User: What surface does this 73-residue minibinder cover on its target, ribulose 1,5-bisphosphate carboxylase from Actinomycetes?

Target: MPALIVRYEVVPEHVDDIVEAVEVAFAAANERQPEGIRWTYWQGPGDTEFGAILELADGVENPLPGIAAARGVQEAIAKAVAGEPPTPKHVTVIGSYGPGRSSAGV

Starting binder: SEAERLQRALERLAARMIREFPDEDPARTEYGFYSLVGMYTYFGPQPRDLEDLYALVALAYRNQVENRRRAAQ

Structure prediction before any mutation:
């Protein structure tokens, strides 16, 4: 299963900007309900490290460029990154476990 | 081919960014250019053309250079 991962560090004064941008983007994604993706964002225990994984089902085109709030995360990252430029890496998911259900209609 | 033309255009933009950041290691700037092009390719915003792409990438890189310098102090 193809996936993209990213990991980056941010300057402390922009941490809240990243969190807010991610929250807005995920609210938009949950409302739009794009099919065939699984998107996860995490914040490290020291608060200044962030990362994400975007999993795409085979043949699914990445919908995030078409979601305006997801683009807002990019703008926040561009201002906040302290270390190396974040580079998306292509990975293959070789295992996953857990309920992947939407709570809609339950 | 169109892919070859795009690659040559990106090579020219990378060289331009190296020239515009003369105080930075050119290998680091070249790496940063292609990394940021990847970020905009996969996550947006969608640039109108290659000049718009360059403006977005160069602005992001300038911010990152400034942030690195402040973090080192």
């Amino acid at each position: 299963m193809p996936a993209l991962i990213v990991r980056y560090e941010v300057v402390p004064e922009h941490v809240d900007d990243i969190v807010e941008a991610v929250e807005v983007a995920f609210a938009a994604a949950n409302e739009r309900q794009p099919e065939g993706i699984r998107w996860t964002y995490w914040q490290g225990p020291g608060d200044t490290e962030f990362g994400a994984i975007l999993e795409l089902a085979d043949g699914v085109e990445n919908p995030l460029p078409g979601i305006a709030a997801a683009r807002g995360v990019q703008e926040a990252i561009a201002k906040a990154v302290a270390g190396e430029p974040p580079t998306p890496k292509h990975v293959t998911v070789i295992g996953s476990y857990g309920p992947g259900r939407s709570s809609a209609g339950v | 081919s169109e892919a070859e033309r795009l690659q040559r255009a990106l090579e020219r933009l990378a060289a331009r960014m190296i020239r515009e950041f003369p105080d930075e290691d050119p290998a680091r700037t070249e790496y940063g250019f292609y990394s940021l092009v990847g970020m905009y390719t996969y996550f947006g915003p969608q640039p109108r053309d290659l000049e718009d792409l360059y403006a977005l990438v160069a602005l992001a890189y300038r911010n990152q250079v400034e942030n690195r310098r402040r973090a080192a102090q």

Advisor: The site spans a target helix around Q74 and A78, the proline-rich loop from V81 to P88, and neighboring strand residues such as L4, V6 and W39. All structures and outcomes here are computed rather than measured, so real binding may differ.

User: If the starting binder acquires S35→T/M39→F/Y40→L/A60→Y, which way does predicted binding move?

Advisor: S35, M39 and Y40 sit in binder helix 2 and A60 in helix 3, with unknown contacts because the starting design cannot be placed reliably. Predicted binding moves downward. The variant's placement is also uncertain, so contacts offer no explanation.

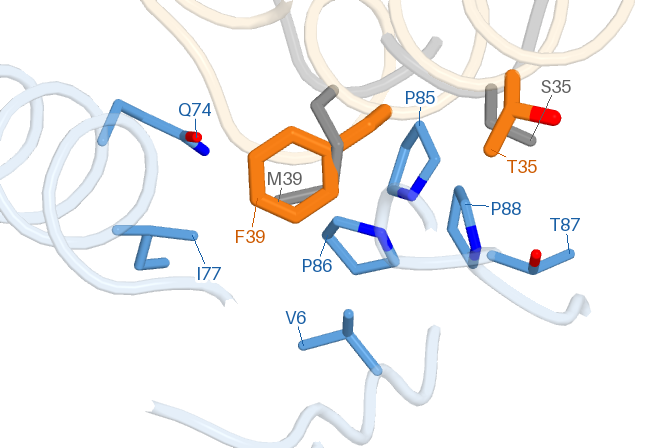
M39→F and S35→T near target I77, P85 and T87, with old side chains gray, new ones orange and target residues blue. Here and below, any dashes link polar atoms that lie close in one sampled model; the description keeps to bonds found in a majority of the models.

User: Rate N63→M/R70→K: helps, hurts or neutral?

Advisor: Both positions lie in helix 3, without known partners. The pair is predicted to hurt. It replaces an amide with a hydrophobic chain and one positive group with another, but no dependable binding mode emerges to show why that matters.

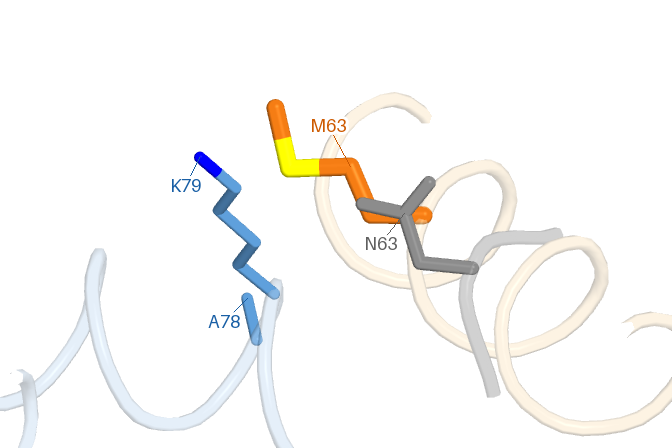
N63→M beside target A78 and K79.

User: What's M39→V/R70→K likely to do?

Advisor: Neither M39 in helix 2 nor R70 in helix 3 has established contacts. The pair is expected to diminish binding, and docking remains unresolved. Valine suits helices less than methionine does, though neither mutation is isolated.

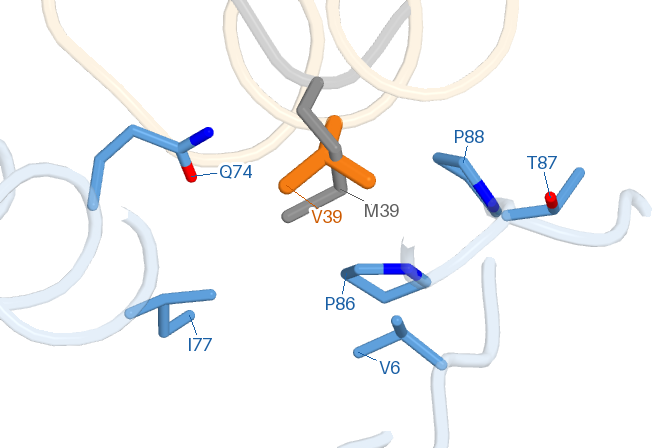
M39→V near target V6, I77 and P86.

User: Is Q64→L a neutral change?

Advisor: This helix 3 glutamine has no assignable partner either. The change is predicted to be highly beneficial, and the variant becomes the current lead. The binder now docks convincingly, with its L64 against target V81, G83 and P85. Leucine probably gives this largely nonpolar loop a hydrophobic anchor that an amide cannot.

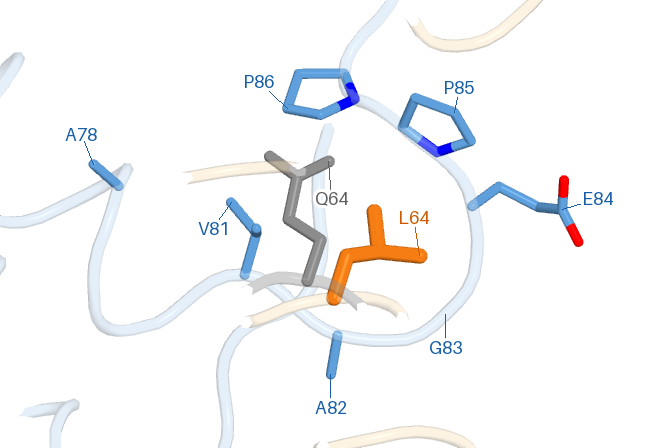
Q64→L beside target V81, G83 and P85.

User: Would the L64→Y variant be expected to bind less well than the current lead?

Advisor: It gives up the leucine resting on target V81, G83 and P85. Yes, much less well in the prediction, and its placement becomes uncertain. Tyrosine may be too long and polar for that spot.

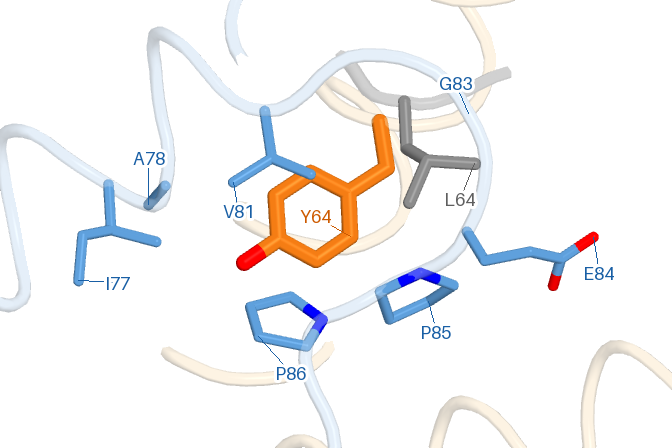
L64→Y near target V81, G83 and P85.

User: Does R28→D/T29→V/A60→S/L64→F improve complementarity?

Advisor: In helix 2, R28 forms a salt bridge with target E84, while T29 has no lasting partner. In helix 3, A60 meets target A78 and L64 holds the loop. No, modelled binding worsens. D28 and V29 make no stable contact, S60 keeps target A78, and F64 meets target G83, E84 and P85 but not V81. Binder Y31 and R68 also lose hydrogen bonds. The broken salt bridge and altered loop fit could both contribute.

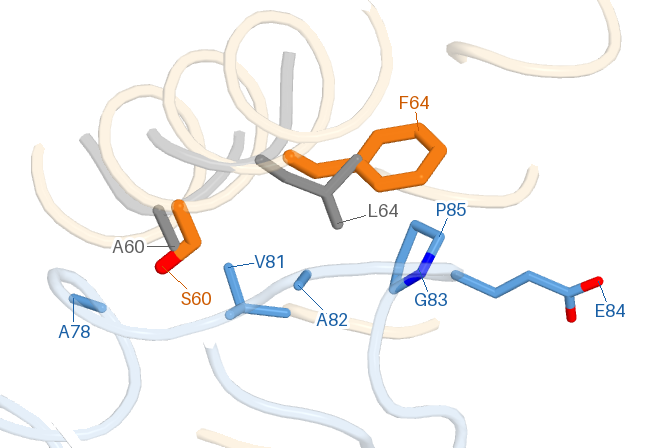
L64→F and A60→S near target A78, V81 and P85.

User: Suppose the lead acquires R68→H. Which way do things go?

Advisor: R68, in helix 3, hydrogen-bonds to the backbone of target G83. Binding is expected to go down. Histidine only grazes G83, probably for lack of reach, and binder R28 and Y40 lose bonds to target E84 and A78, respectively.

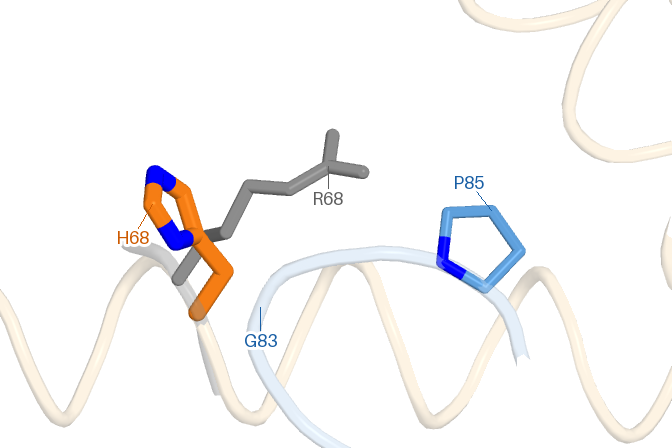
R68→H beside target G83 and P85.

User: How would you rate G44→E/A60→W?

Advisor: G44, in the loop between helices 2 and 3, brushes target L64, P65, A70 and Q74, and A60 rests on target A78. The pair hurts predicted binding. E44 makes only glancing contact, and W60 adds target I77, but binder Y40 loses its hold on target Q74. Extra bulk at two small positions may displace neighbors.

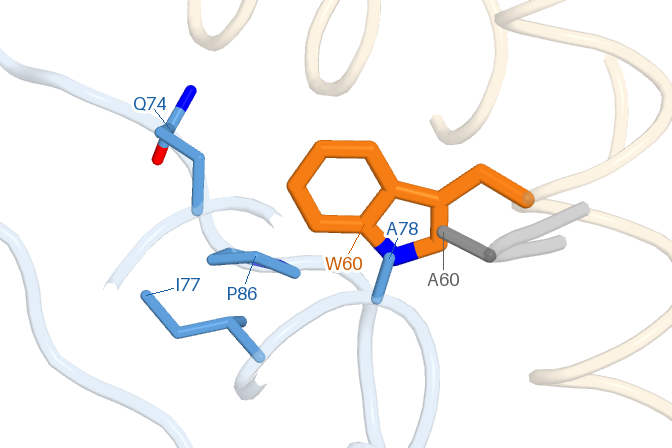
A60→W near target Q74, I77 and A78.

User: What's the likely effect of L59→F/L64→K?

Advisor: In helix 3, L59 skims target A78, while L64 sits against target V81, G83 and P85. Predicted binding diminishes sharply, and the variant has no reliable placement. Putting a charge on the nonpolar anchor is a plausible cause, though F59 may share the blame.

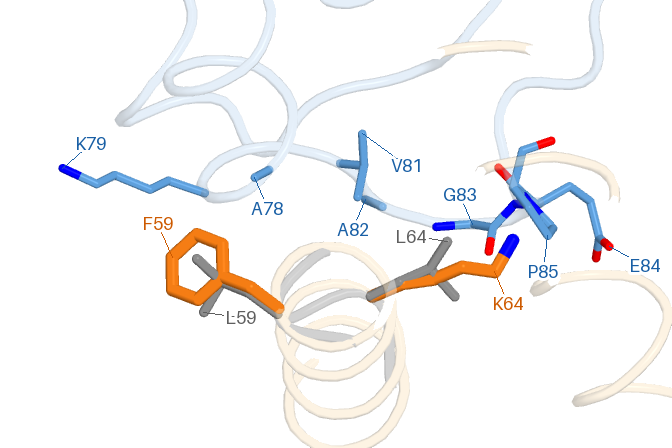
L64→K and L59→F laid onto the earlier design's pose, near target A78, V81 and P85.

User: Is G32→A/L36→F neutral?

Advisor: Both are in helix 2, where G32 hardly reaches target P85 and L36 leans on target P86. No, the prediction is beneficial, and both mutations join the current lead. A32 now presses on target P85, and F36 spans target V81, P85 and P86. The added methyl and ring probably cover the loop's nonpolar surface better, outweighing two hydrogen bonds lost by binder Y40.

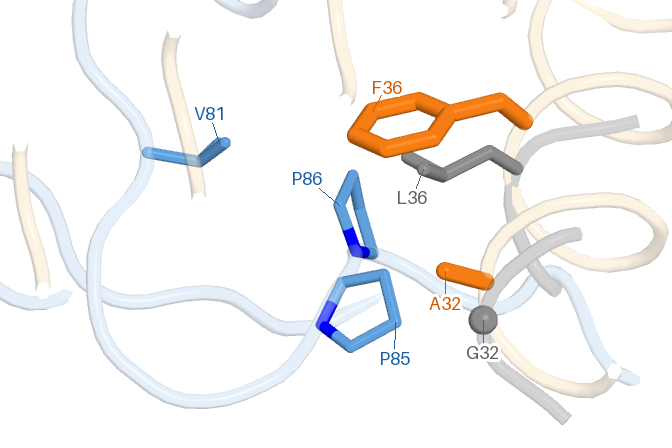
L36→F and G32→A beside target V81, P85 and P86.

User: Would G38→Q be predicted to bind less well than this lead?

Advisor: G38, in helix 2, lies just within reach of target P88. No, it is predicted to bind about as well, so glycine stays. Glutamine does settle against P88, but an extra contact need not bring a net gain.

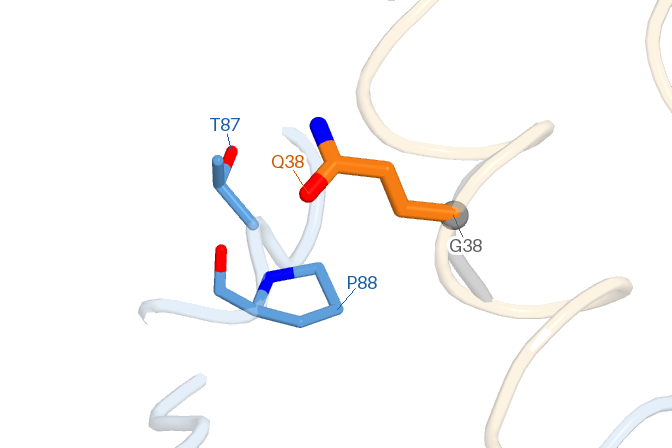
G38→Q beside target T87 and P88.

User: Does R28→A/P45→A/N63→H/L64→K improve the fit?

Advisor: R28 pairs with target E84, and loop residue P45 contacts target I67, A68, A70 and R71. N63 bonds to the target's A78 backbone and touches K79, while binder L64 covers target V81 to G83 and P85. No, computed binding worsens. A28 loses the salt bridge, whereas A45 and H63 keep most contacts. K64 bonds to the target's G83 backbone and meets E84 and P85, but leaves V81 and A82. Lysine can thus be accommodated, though lost nonpolar packing and charge pairing may be costly.

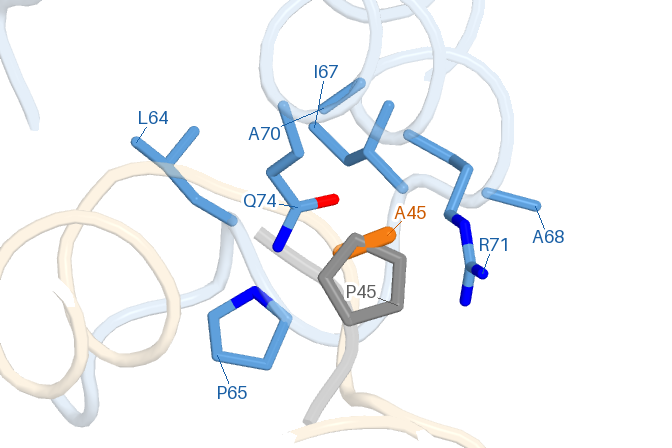
P45→A near target I67, A70 and R71.

User: If the lead takes on F36→V, where does predicted binding head?

Advisor: The helix 2 ring lies across target V81, P85 and P86. Downward, according to the prediction. Valine merely brushes P85, suggesting that this position needs a larger hydrophobic side chain to reach the loop.

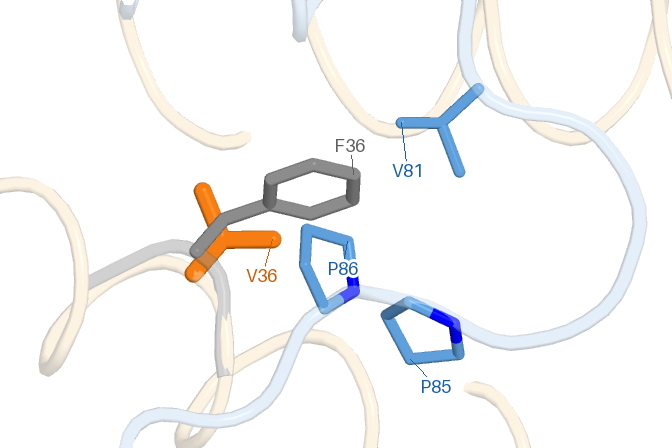
F36→V beside target V81, P85 and P86.

User: Does N63→T help, hurt or do neither?

Advisor: N63, in helix 3, hydrogen-bonds to the target's A78 backbone and touches K79. The mutation is predicted to help and enters the current lead. Threonine keeps that bond while nestling against target A78 through V81, probably because its branch offers both a hydroxyl and a methyl. Elsewhere, binder D52 gains a salt bridge with target R71.

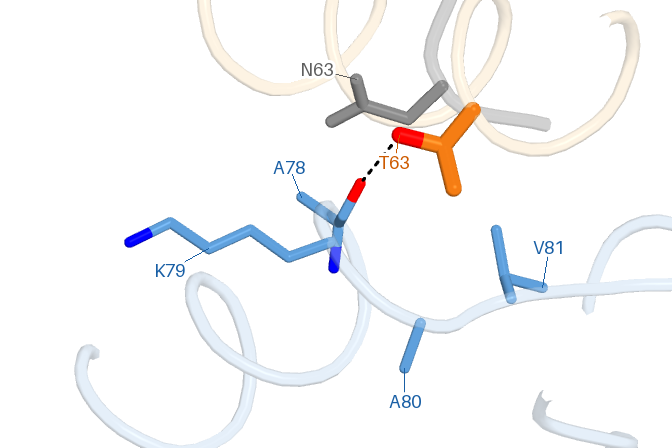
N63→T beside target A78, K79, A80 and V81.

User: What's A14→L/T41→I/P45→G/L56→Q likely to do?

Advisor: A14 in helix 1 has no regular target contact, and T41 in helix 2 grazes target P65. Loop residue P45 rests on target A70 and R71, and L56 in helix 3 also meets R71. The set is expected to enhance binding, and all four carry forward. Q56 hydrogen-bonds to target Q74, while I41 and G45 make only faint contacts and L14 none. Binder Y42 gains a bond to the target's L4 backbone and packing with V6 and L54. A more flexible loop may let the helices reseat, but no single mutation can be credited.

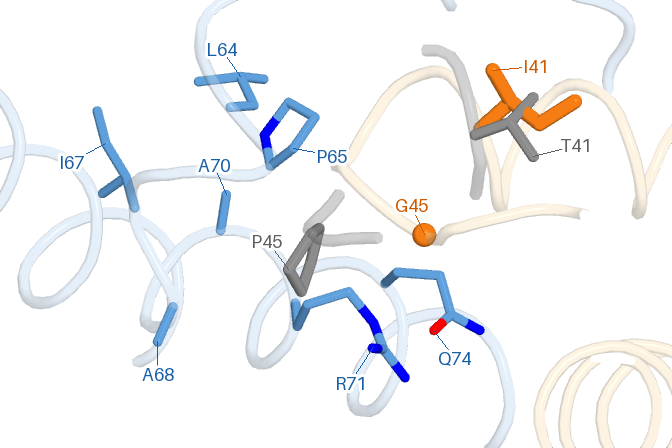
P45→G and T41→I near target P65, A70 and R71.

User: Is Y42→R a neutral swap?

Advisor: Y42, in helix 2, lies on target L4, V6 and L54 and hydrogen-bonds to L4 and N62. No, it is predicted to be detrimental. Arginine gains a bond to target H90 but loses V6, L54 and the L4 bond, and binder F43 leaves target W39, Y41 and V73. These hydrophobic strands seem to prefer a ring to a charge.

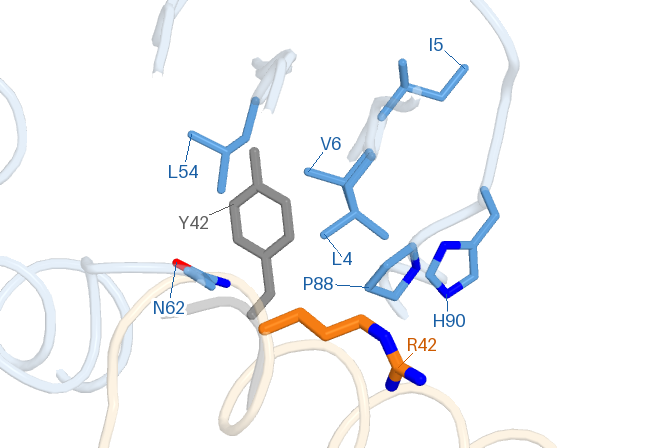
Y42→R near target L4, V6, L54 and H90.

User: Would you expect G45→E to bind less well than the current lead?

Advisor: This loop glycine only skims target R71. Yes, predicted binding is far weaker. Glutamate brushes target P65 and R71 without forming a salt bridge, and binder Q56 loses target Q74. The loop may need a shape that glutamate supports poorly.

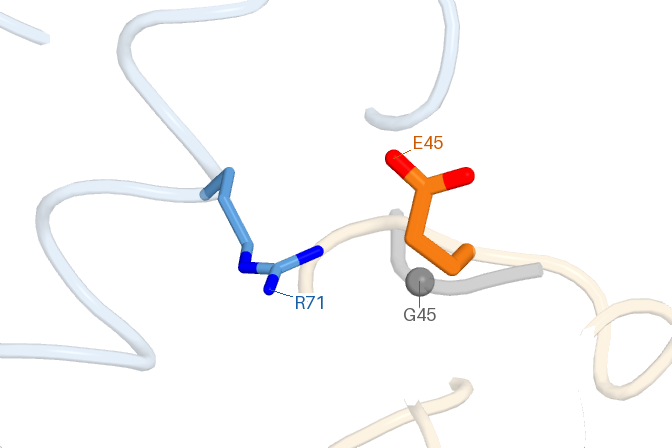
G45→E beside target R71.

User: Does Q56→I make the interface more complementary?

Advisor: Q56, in helix 3, both leans on and hydrogen-bonds to target Q74. No, modelled binding is essentially unchanged, so glutamine stays. Isoleucine keeps the packing without the bond, which suggests that the bond itself adds little.

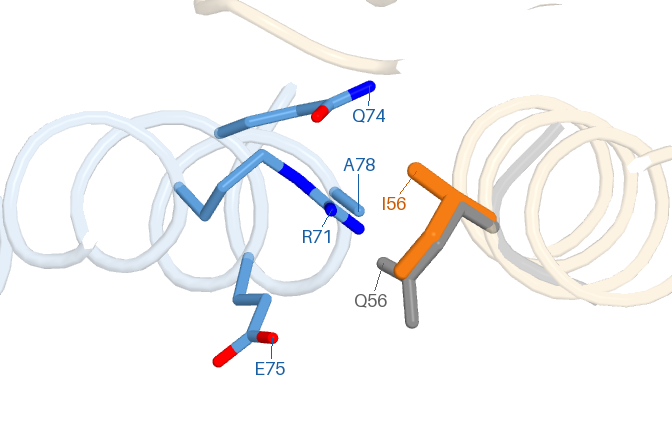
Q56→I near target R71, Q74 and A78.

User: Which design comes out best, and what does this target want?

Advisor: The best carries A14→L/G32→A/L36→F/T41→I/P45→G/L56→Q/N63→T/Q64→L. It has a confidently modelled interface and is predicted to bind far better than the start.

Final binder: SEAERLQRALERLLARMIREFPDEDPARTEYAFYSFVGMYIYFGGQPRDLEDLYAQVALAYRTLVENRRRAAQ

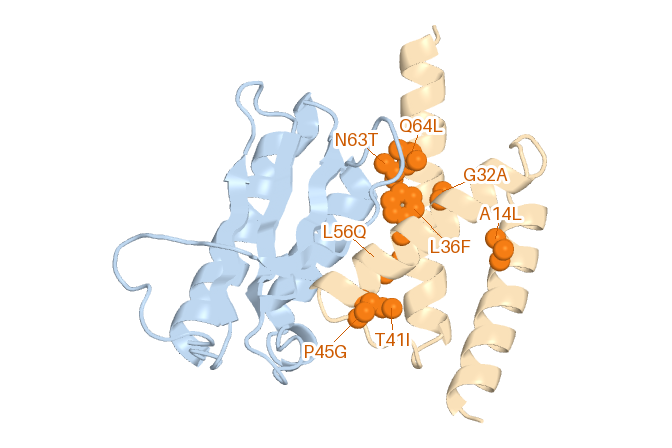
The final complex, with the target pale blue, the binder pale orange and side chains that differ from the start as orange spheres.

The predictions favor nonpolar cover for the target's V81 to P86 loop: leucine at binder position 64, a large hydrophobic ring at 36 and, alongside it, alanine at 32. Against the target helix, they favor compact threonine at 63, with either glutamine or isoleucine at 56, while binder D52 pairs with target R71. Binder M39, Y42 and F43 supply hydrophobic and aromatic surface for the strands, and binder Y31 and S35 hydrogen-bond to target T87.

They disfavor tyrosine or glutamine at binder position 64, valine at 36, arginine at 42, glutamate at 45 and histidine at 68. Lysine at 64, bulk at 60 and loss of R28 also look unfavorable, though those appear only in combination with other mutations.